# Side-chain substitutions in a minibinder for the glycine cleavage system H protein

The binder covers a patch of β-strands and adjoining loops on a eukaryotic glycine cleavage system H protein, where a tyrosine and two valines lie among acidic and small polar residues. It is a 64-residue minibinder built from two helices. All structures and binding effects described here are computed predictions, not experimental findings.

Target sequence: MLSRVFRSAVRSPALARRSFATKFTPEHEYLIINGNEATVGITDFAQTALGDIVYVDLPSVGQKFAKGESFGSVESVKAASDVYAPASGEVIEVNEVLAASPELVNESPLENGWFMKIKLTNPAETSELLDEAAYQKHCDEADH

Starting binder: MSEEEEELELMIEKLRVLGRILERAARAVEEDDSPRARRRLRRAREAFRNALIDLIRFLLRRAQ

Predicted starting complex, target first:
């Protein structure tokens, strides 16, 4: 952070293009949006509820998914859950380290435990997702 | 003692889950032998093998 303060050394209006928005599904997937690409994974709430994760089934690069379509699954010692695409897109990268180290989903769900990166094919869909405040209300309203 | 037993139990539970995943992947290849299904089977097999090796190493250390 501190060392990244630049005196207009950057000629481009990169600041306007570097807005990251984090969106969520009610099913506890997140979408971290960076331009026309996004990173998909599951939230800290989801990984806590699942417990120790032992396997993650991820798609292949080049696969396409519609919003709400299952792209894979997460298996823990106590539960299994499908995971759903928060927005329509084409898979451009998968986190291959999860094959050997699925516990990264528990330890670092937002940083090292991401599942896939997609190129958004319908960016307008992201406005339908929960923002952080709405997602926190959703979590607080979980079934009692 | 109970800490070691808890670790062993977790390793066994991990193997049970991975065994189910391996069985599903094998059935998927039998039903539709595709490059994607074969890749999933290889990944499931590797995950199970690694967990089994971890358990064997754990048991060998206990025997010493």
């Amino acid at each position: 952070m501190l060392s990244r303060v630049f005196r207009s050394a950057v000629r481009s209006p990169a600041l306007a293009r570097r807005s990251f928005a984090t969106k969520f599904t009610p099913e506890h997937e997140y979408l971290i949006i960076n331009g026309n690409e996004a990173t998909v994974g599951i939230t800290d709430f989801a990984q806590t509820a699942l417990g120790d994760i032992v396997y993650v089934d991820l798609p292949s690069v080049g696969q396409k998914f519609a919003k709400g379509e299952s792209f894979g699954s997460v298996e823990s010692v106590k539960a299994a859950s499908d995971v759903y695409a928060p927005a329509s897109g084409e898979v451009i990268e998968v986190n291959e380290v999860l094959a050997a180290s699925p516990e990264l989903v528990n330890e670092s769900p937002l940083e090292n435990g991401w599942f896939m990166k997609i190129k958004l094919t319908n960016p307008a869909e992201t406005s339908e997702l929960l923002d952080e405040a709405a997602y926190q209300k959703h979590c607080d309203e979980a079934d009692h | 003692m109970s800490e070691e037993e808890e670790e062993l139990e977790l390793m066994i539970e991990k193997l049970r889950v991975l065994g189910r995943i391996l069985e599903r992947a094998a059935r998927a290849v039998e039903e539709d032998d595709s490059p994607r299904a074969r890749r999933r089977l290889r990944r499931a097999r590797e995950a199970f093998r690694n967990a089994l090796i971890d358990l064997i190493r754990f048991l060998l250390r206990r025997a010493q």

In the binder's first helix, Lys14 and Val17 rest against target Val54, and Val17 also reaches Val77. Binder Leu18 and Ile21 meet target Tyr55, while Arg24 pairs with target Glu75. From the second helix, Arg39 hydrogen-bonds to target Ser60, Arg40 pairs with target Asp57, and Ala47 lies against Tyr55. Each variant is made from the best design so far, the incumbent, and compared with it.

## I21M

After I21M, the predicted affinity for the target is lower. Binder Ile21 sits against target Tyr55 and Glu75, but the methionine variant cannot be placed reliably, so its contacts are unknown. A longer, more flexible side chain may fit this space poorly. Isoleucine stays.

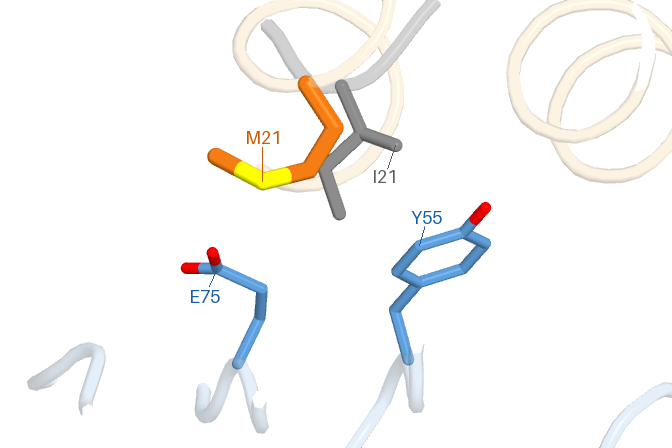
I21M beside target Tyr55 and Glu75, with the old side chain in gray, the new one in orange and target residues in blue. Throughout, dashed lines are the polar contacts of just the one model drawn; the text goes by what most predictions agree on, which may be fewer bonds.

## L18K

With L18K, the binder is expected to grip the target less well. Binder Leu18 offers a nonpolar surface to target Tyr55, and with lysine no dependable binding arrangement emerges. The cost of partly burying a charge is a plausible cause. The starting design remains the incumbent.

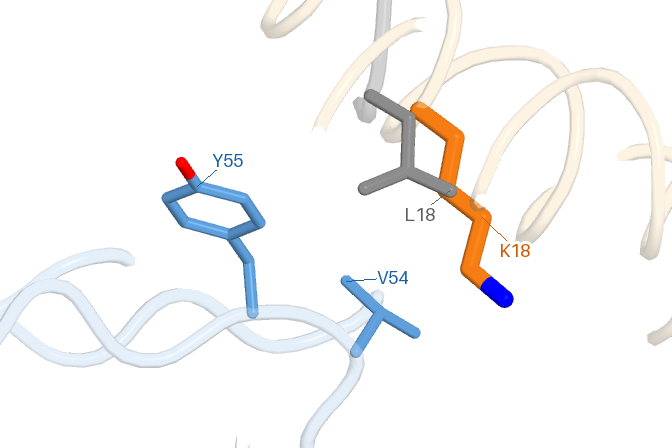
L18K near target Val54 and Tyr55.

## R43K

Think of R43K as a predicted upgrade to binding. In the second helix, Arg43 grazes target Tyr55 and Leu58, whereas lysine keeps the charge and brushes Tyr55 and Glu96. Binder Val17 also loses its packing against target Val77. These contacts do not explain the gain, but R43K is carried forward.

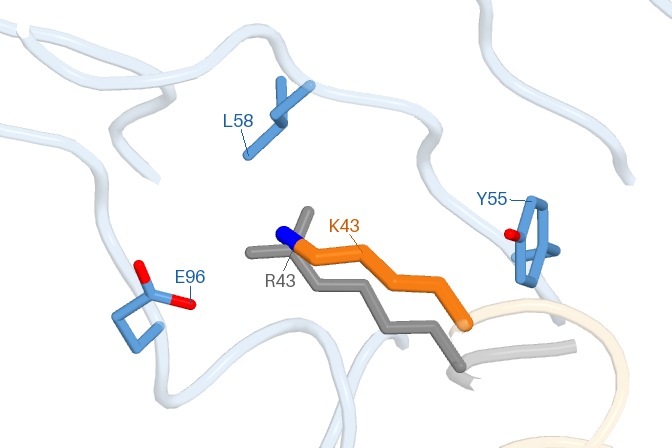
R43K with target Tyr55, Leu58 and Glu96.

## L10F

The L10F variant's computed affinity for the target increases greatly. Leu10, in the first helix, only just reaches target Asp52 and Val77. Phenylalanine settles against both and against Val54 as well. Its broad ring probably covers nonpolar surface on the two valines that leucine leaves exposed. The incumbent now carries L10F+R43K.

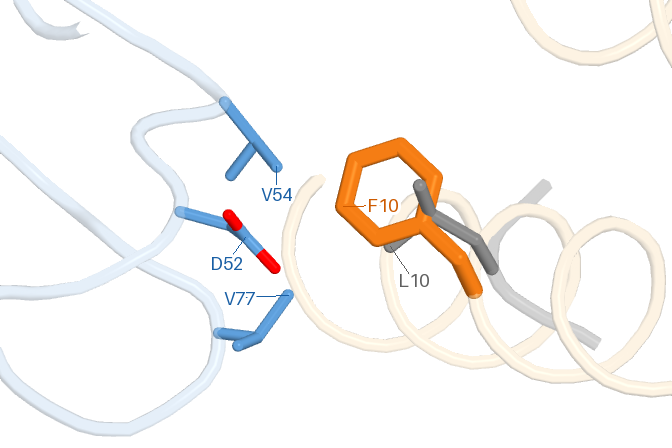
L10F beside target Asp52, Val54 and Val77.

## V17A+P35A+R40K

The modelled complex with the V17A+P35A+R40K variant is far weaker than the incumbent's. Shrinking binder Val17 trades firm contact with target Val54 for glancing contact with Val54, Ser76 and Val77. Binder position 35 stays off the interface, and Lys40 preserves the salt bridge to target Asp57. Lost packing may contribute, but the three substitutions cannot be judged separately here. The variant is dropped.

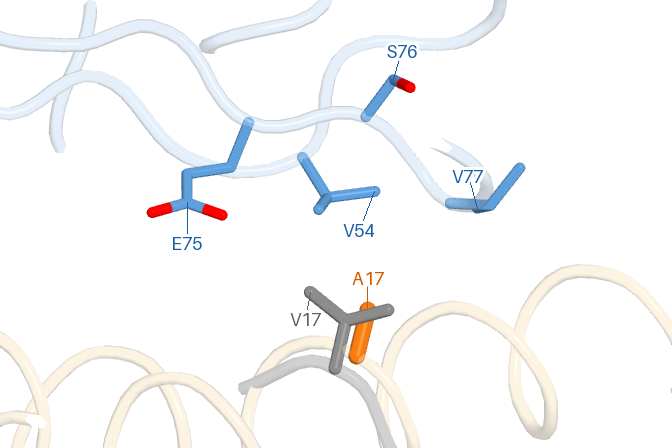
V17A with target Val54, Glu75, Ser76 and Val77.

## R36A

If the binder receives R36A, it is predicted to bind about as strongly. Arg36, early in the second helix, skims target Gln63, and alanine has no lasting contact. So light a touch apparently contributes little. The incumbent keeps arginine.

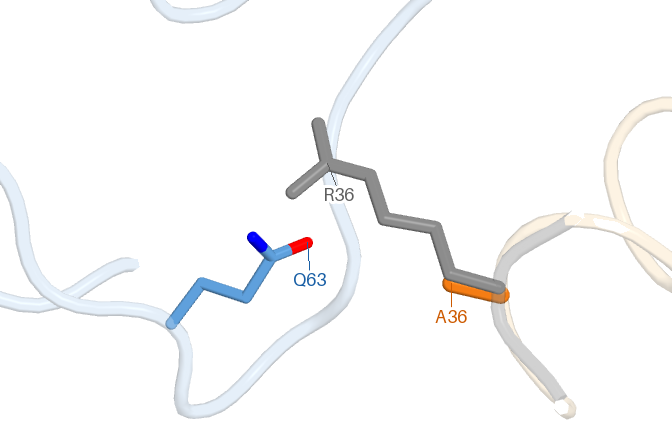
R36A near target Gln63.

## L18F+R36K+R39D

After L18F+R36K+R39D, the predicted affinity is much lower. In the incumbent, these positions meet target Tyr55, Gln63 and Ser60, respectively, but the variant's placement is too uncertain to read. Phenylalanine might crowd Tyr55, and aspartate brings negative charge toward an already acidic patch. No single cause is isolated, and none of the three is kept.

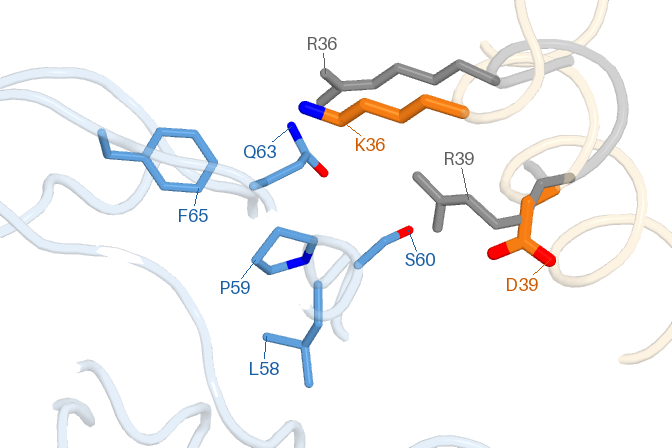
R39D and R36K with target Leu58, Pro59, Ser60, Gln63 and Phe65.

## V17A+I21V+R40K

With V17A+I21V+R40K, the binder is expected to grip the target better. Binder Ala17 gives up close packing with target Val54, Val21 retains the contacts with target Tyr55 and Glu75, and Lys40 both lies against target Asp57 and pairs with its charge.

Unchanged residues respond too. Binder Leu18 now reaches target Val54, and binder Arg20 gains a salt bridge to target Glu75 and a hydrogen bond to the Ser76 backbone. Smaller side chains one helical turn apart may let these neighbors settle closer. Because V17A+R40K fares badly alongside P35A, its effect seems to depend on context. All three substitutions enter the incumbent.

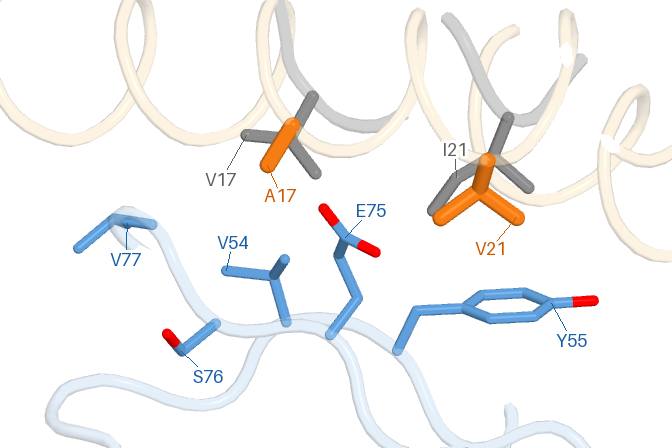
V17A and I21V with target Val54, Tyr55, Glu75, Ser76 and Val77.

## R39E

Think of R39E as neutral for predicted binding. Glutamate forfeits the hydrogen bond from binder Arg39 to target Ser60, while binder Arg36 gains one to target Gln63. Either the new bond compensates or the old one matters little. Arg39 is retained.

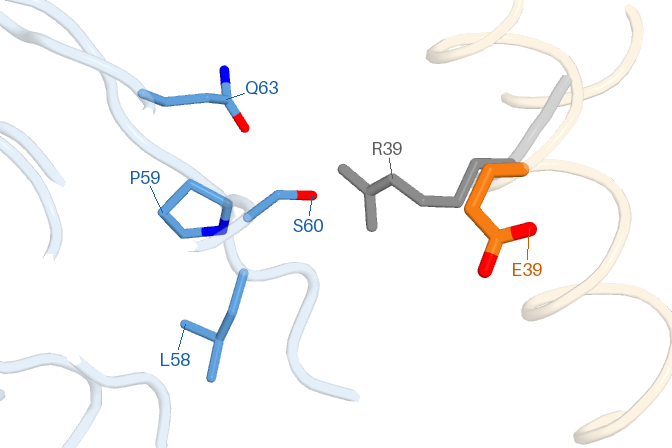
R39E near target Leu58, Pro59, Ser60 and Gln63.

## E23M

The E23M variant's computed affinity is essentially maintained. Neither glutamate nor methionine at this first-helix position engages the target, which probably explains why removing the charge has little effect. The incumbent stands.

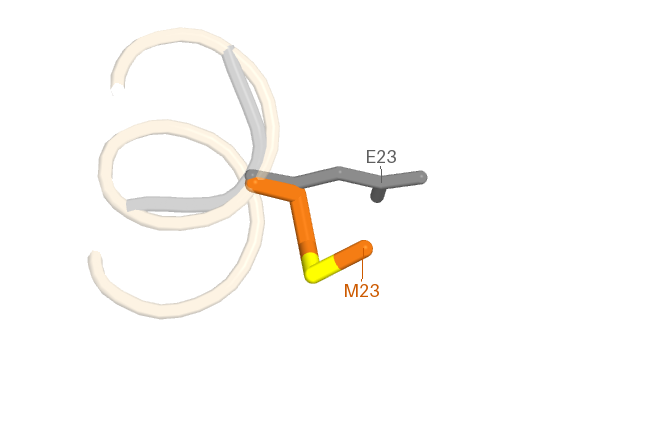
E23M, with no target residue close enough to show.

## E30A

The modelled complex with the E30A variant is about as tight as the incumbent's. Position 30 lies late in the first helix, off the interface with either side chain. Alanine generally suits helices, but it offers no evident advantage here and is not adopted.

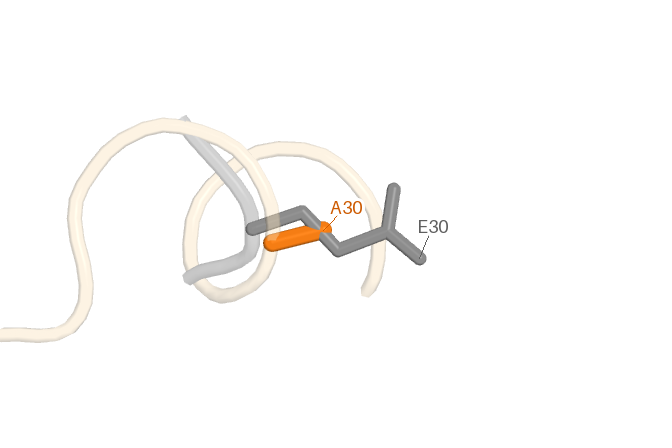
E30A, with no target residue within drawing range.

## L22R+E31R+R39E

If the binder receives L22R+E31R+R39E, it is predicted to bind about as strongly. First-helix positions 22 and 31 make no persistent contact with the target before or after. Glu39 again gives up the bond to target Ser60, which adds to the impression that this bond is dispensable. The incumbent is unchanged.

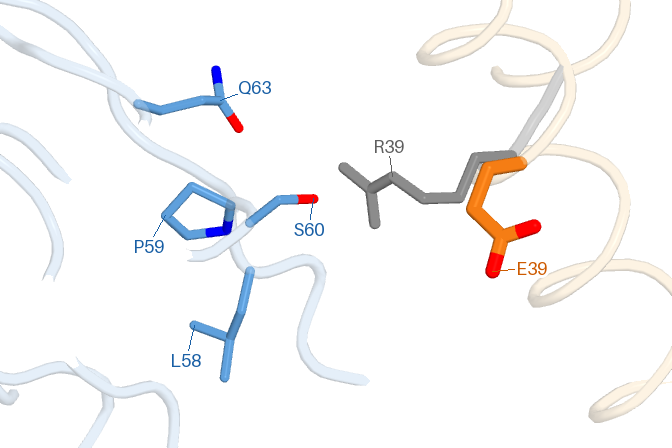
R39E with target Leu58, Pro59, Ser60 and Gln63.

## V21I

After V21I, the predicted affinity is far lower. The restored isoleucine still meets target Tyr55 and Glu75, so the losses appear elsewhere. Binder Leu18 loses target Val54, and binder Arg20 loses its links to target Glu75 and Ser76. A new hydrogen bond from binder Arg36 to target Gln63 does not make up the difference.

This reversal isolates position 21: with Ala17 and Lys40 present, one extra methylene group matters greatly, perhaps because it keeps the helix from seating closely. Val21 stays.

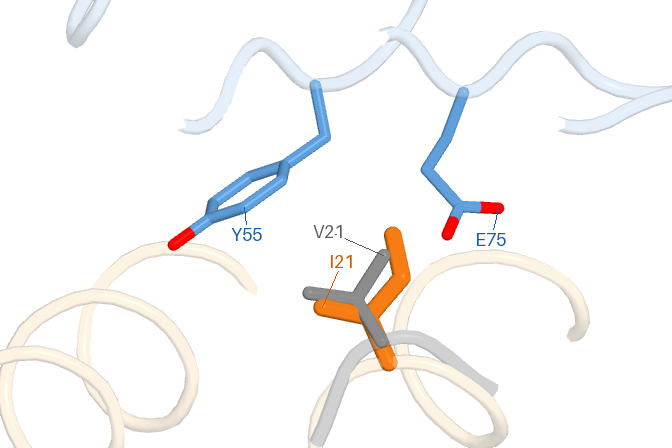
V21I beside target Tyr55 and Glu75.

## A17K

With A17K, the binder is expected to grip the target less well. Where Ala17 makes only light contact, lysine lies against target Val54, forms a salt bridge with Glu75 and hydrogen-bonds to the Ser76 backbone. However, binder Arg20 loses its own bridge to Glu75 and its bonds to the backbone of target Ser76 and Val77. Lysine appears to displace a neighbor better suited to those partners. Alanine is kept.

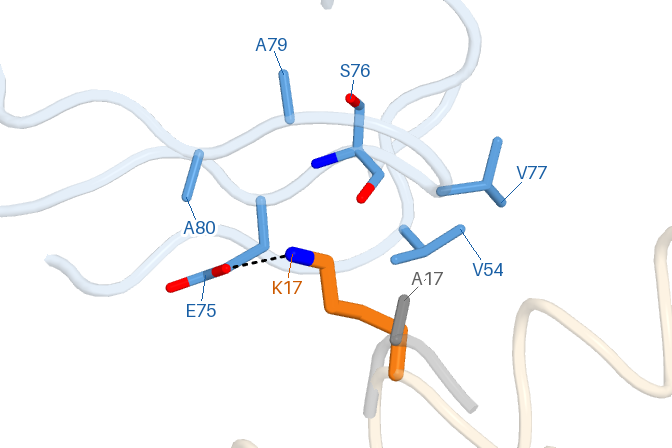
A17K with target Val54, Glu75, Ser76, Val77, Ala79 and Ala80.

## L18M+R36N+K40N

Think of L18M+R36N+K40N as a large predicted downgrade to binding. Binder Met18 keeps leucine's contacts with target Val54 and Tyr55. Binder Arg36, which rests against target Gln63 in this incumbent, gives way to an asparagine that merely grazes Ser60 and Gln63. Asn40, short and uncharged, loses the salt bridge to target Asp57, and the hydrogen bond between the binder's Ala44 backbone and Tyr55 disappears.

A loosened second helix is a reasonable inference, although methionine may share the blame. The variant is set aside.

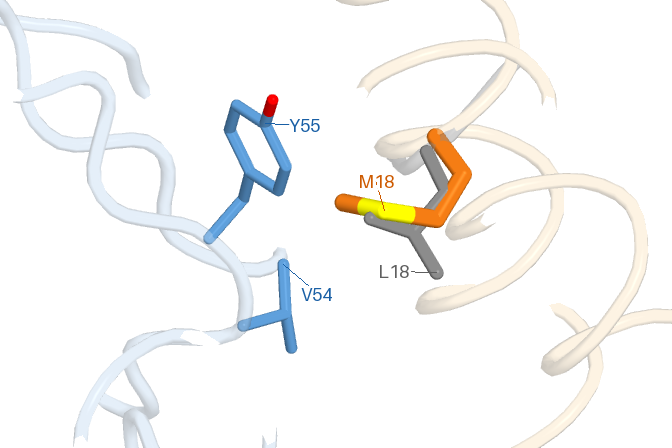
L18M beside target Val54 and Tyr55.

## L18F

The L18F variant's computed affinity decreases sharply. Binder Leu18 fits against target Val54 and Tyr55, whereas the phenylalanine variant yields no trustworthy complex. The rigid ring is probably too bulky for this site, and it may also have contributed to the result for L18F+R36K+R39D. Leucine remains.

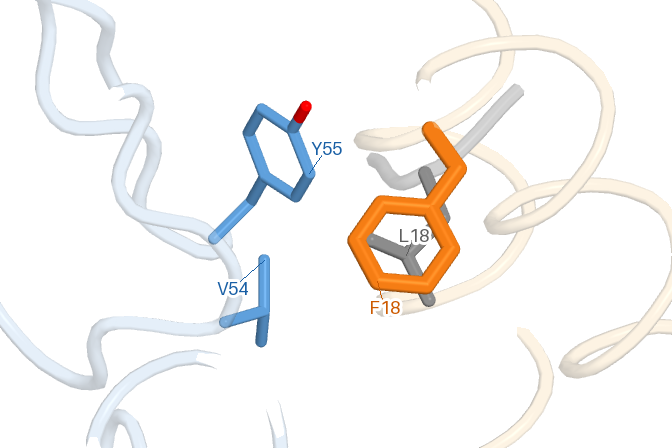
L18F near target Val54 and Tyr55.

## M1P

The M1P variant is modelled to bind about as tightly as the incumbent. The binder's first residue lies in a loop and has no regular contact with the target as either methionine or proline. Proline presumably has little structure to disturb there. It is not carried forward.

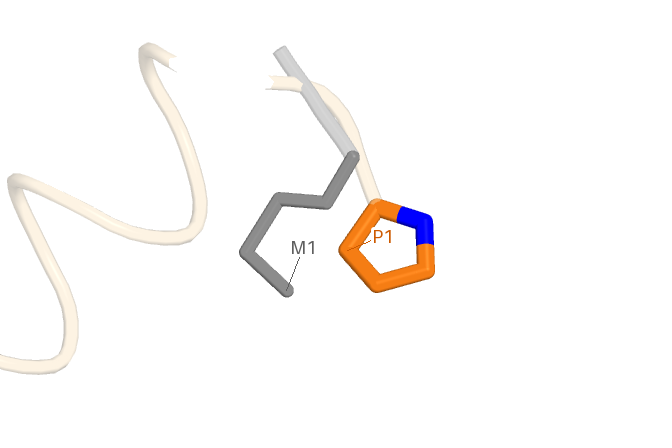
M1P, with no target residue near enough to appear.

## F10Y+A17R+R36G

If the binder receives F10Y+A17R+R36G, it is predicted to bind much less strongly. Binder Tyr10, with its added hydroxyl, keeps target Asp52 and Val77 but loses Val54, and Gly36 loses target Gln63. Binder Arg17 extends over target Val54 and Ala79, pairs with Glu75 and bonds to the Ser76 backbone, while binder Arg20 loses the same links as with A17K. This again suggests competition between neighbors, though each substitution's share is unknown. The incumbent holds.

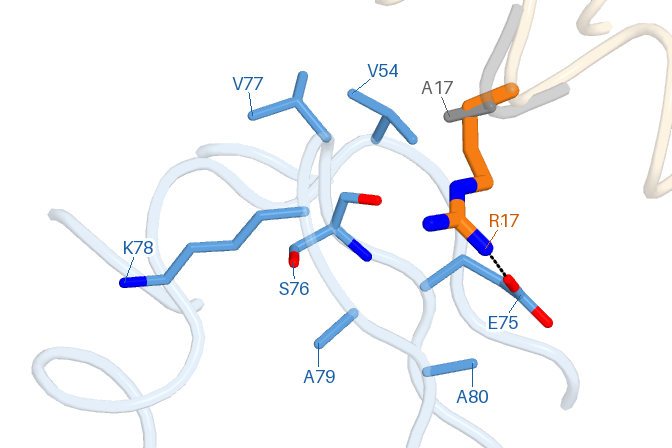
A17R with target Val54 and the stretch from Glu75 to Ala80.

## F10W+A17N+R24H

After F10W+A17N+R24H, the predicted affinity is much lower. The variant has no reliable placement, so only the old contacts offer clues. Tryptophan may overfill the site by target Asp52, Val54 and Val77, and asparagine puts a polar group near those valines. Histidine, shorter and mostly neutral, is unlikely to reproduce the salt bridge from binder Arg24 to target Glu75. None is adopted.

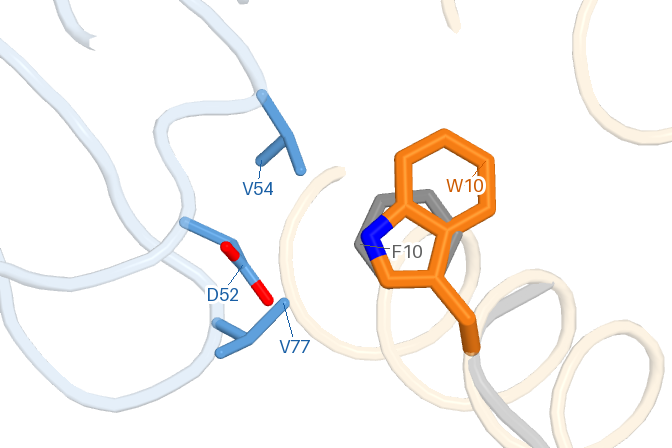
F10W, with the variant superimposed on the earlier design's pose, beside target Asp52, Val54 and Val77.

## L10F+V17A+I21V+R40K+R43K

The best design overall carries L10F+V17A+I21V+R40K+R43K. It is predicted to bind far better than the starting binder, and its interface is modelled with confidence.

Final binder: MSEEEEELEFMIEKLRALGRVLERAARAVEEDDSPRARRKLRKAREAFRNALIDLIRFLLRRAQ

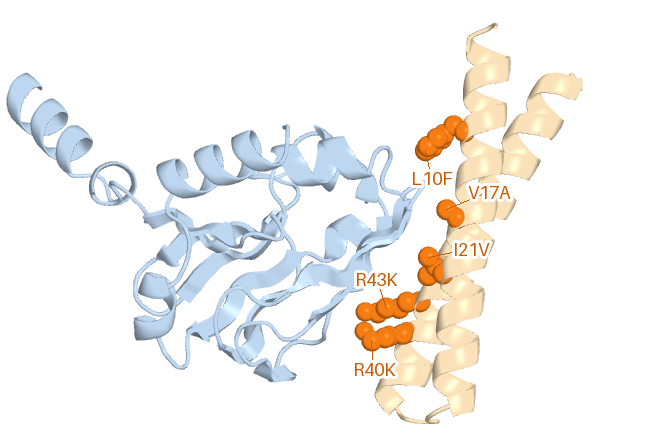
The final complex, with the target in pale blue, the binder in pale orange and the side chains that differ from the start as orange spheres.

The predictions favor nonpolar side chains of carefully matched size over target Val54, Tyr55 and Val77. On the binder, that means phenylalanine at 10, leucine at 18, and valine at 21 together with alanine at 17. Binder Glu13, Lys14, Ala44 and Ala47 complete this contact, although no variant tests them.

Around that center, the favored design meets the target's acids with positive charge: binder Arg20 and Arg24 pair with Glu75, and binder Lys40 with Asp57. Arg20 also bonds to the backbone of target Ser76 and Val77. Lysine is preferred to arginine at binder position 43 for no clear structural reason. Positions 1, 22, 23, 30 and 31 tolerate the substitutions tried, and R36A and R39E are likewise neutral.

The predictions disfavor lysine or phenylalanine at binder position 18, side chains larger than valine at 21, and long basic residues at 17, where new contacts with the target appear to come at the expense of Arg20.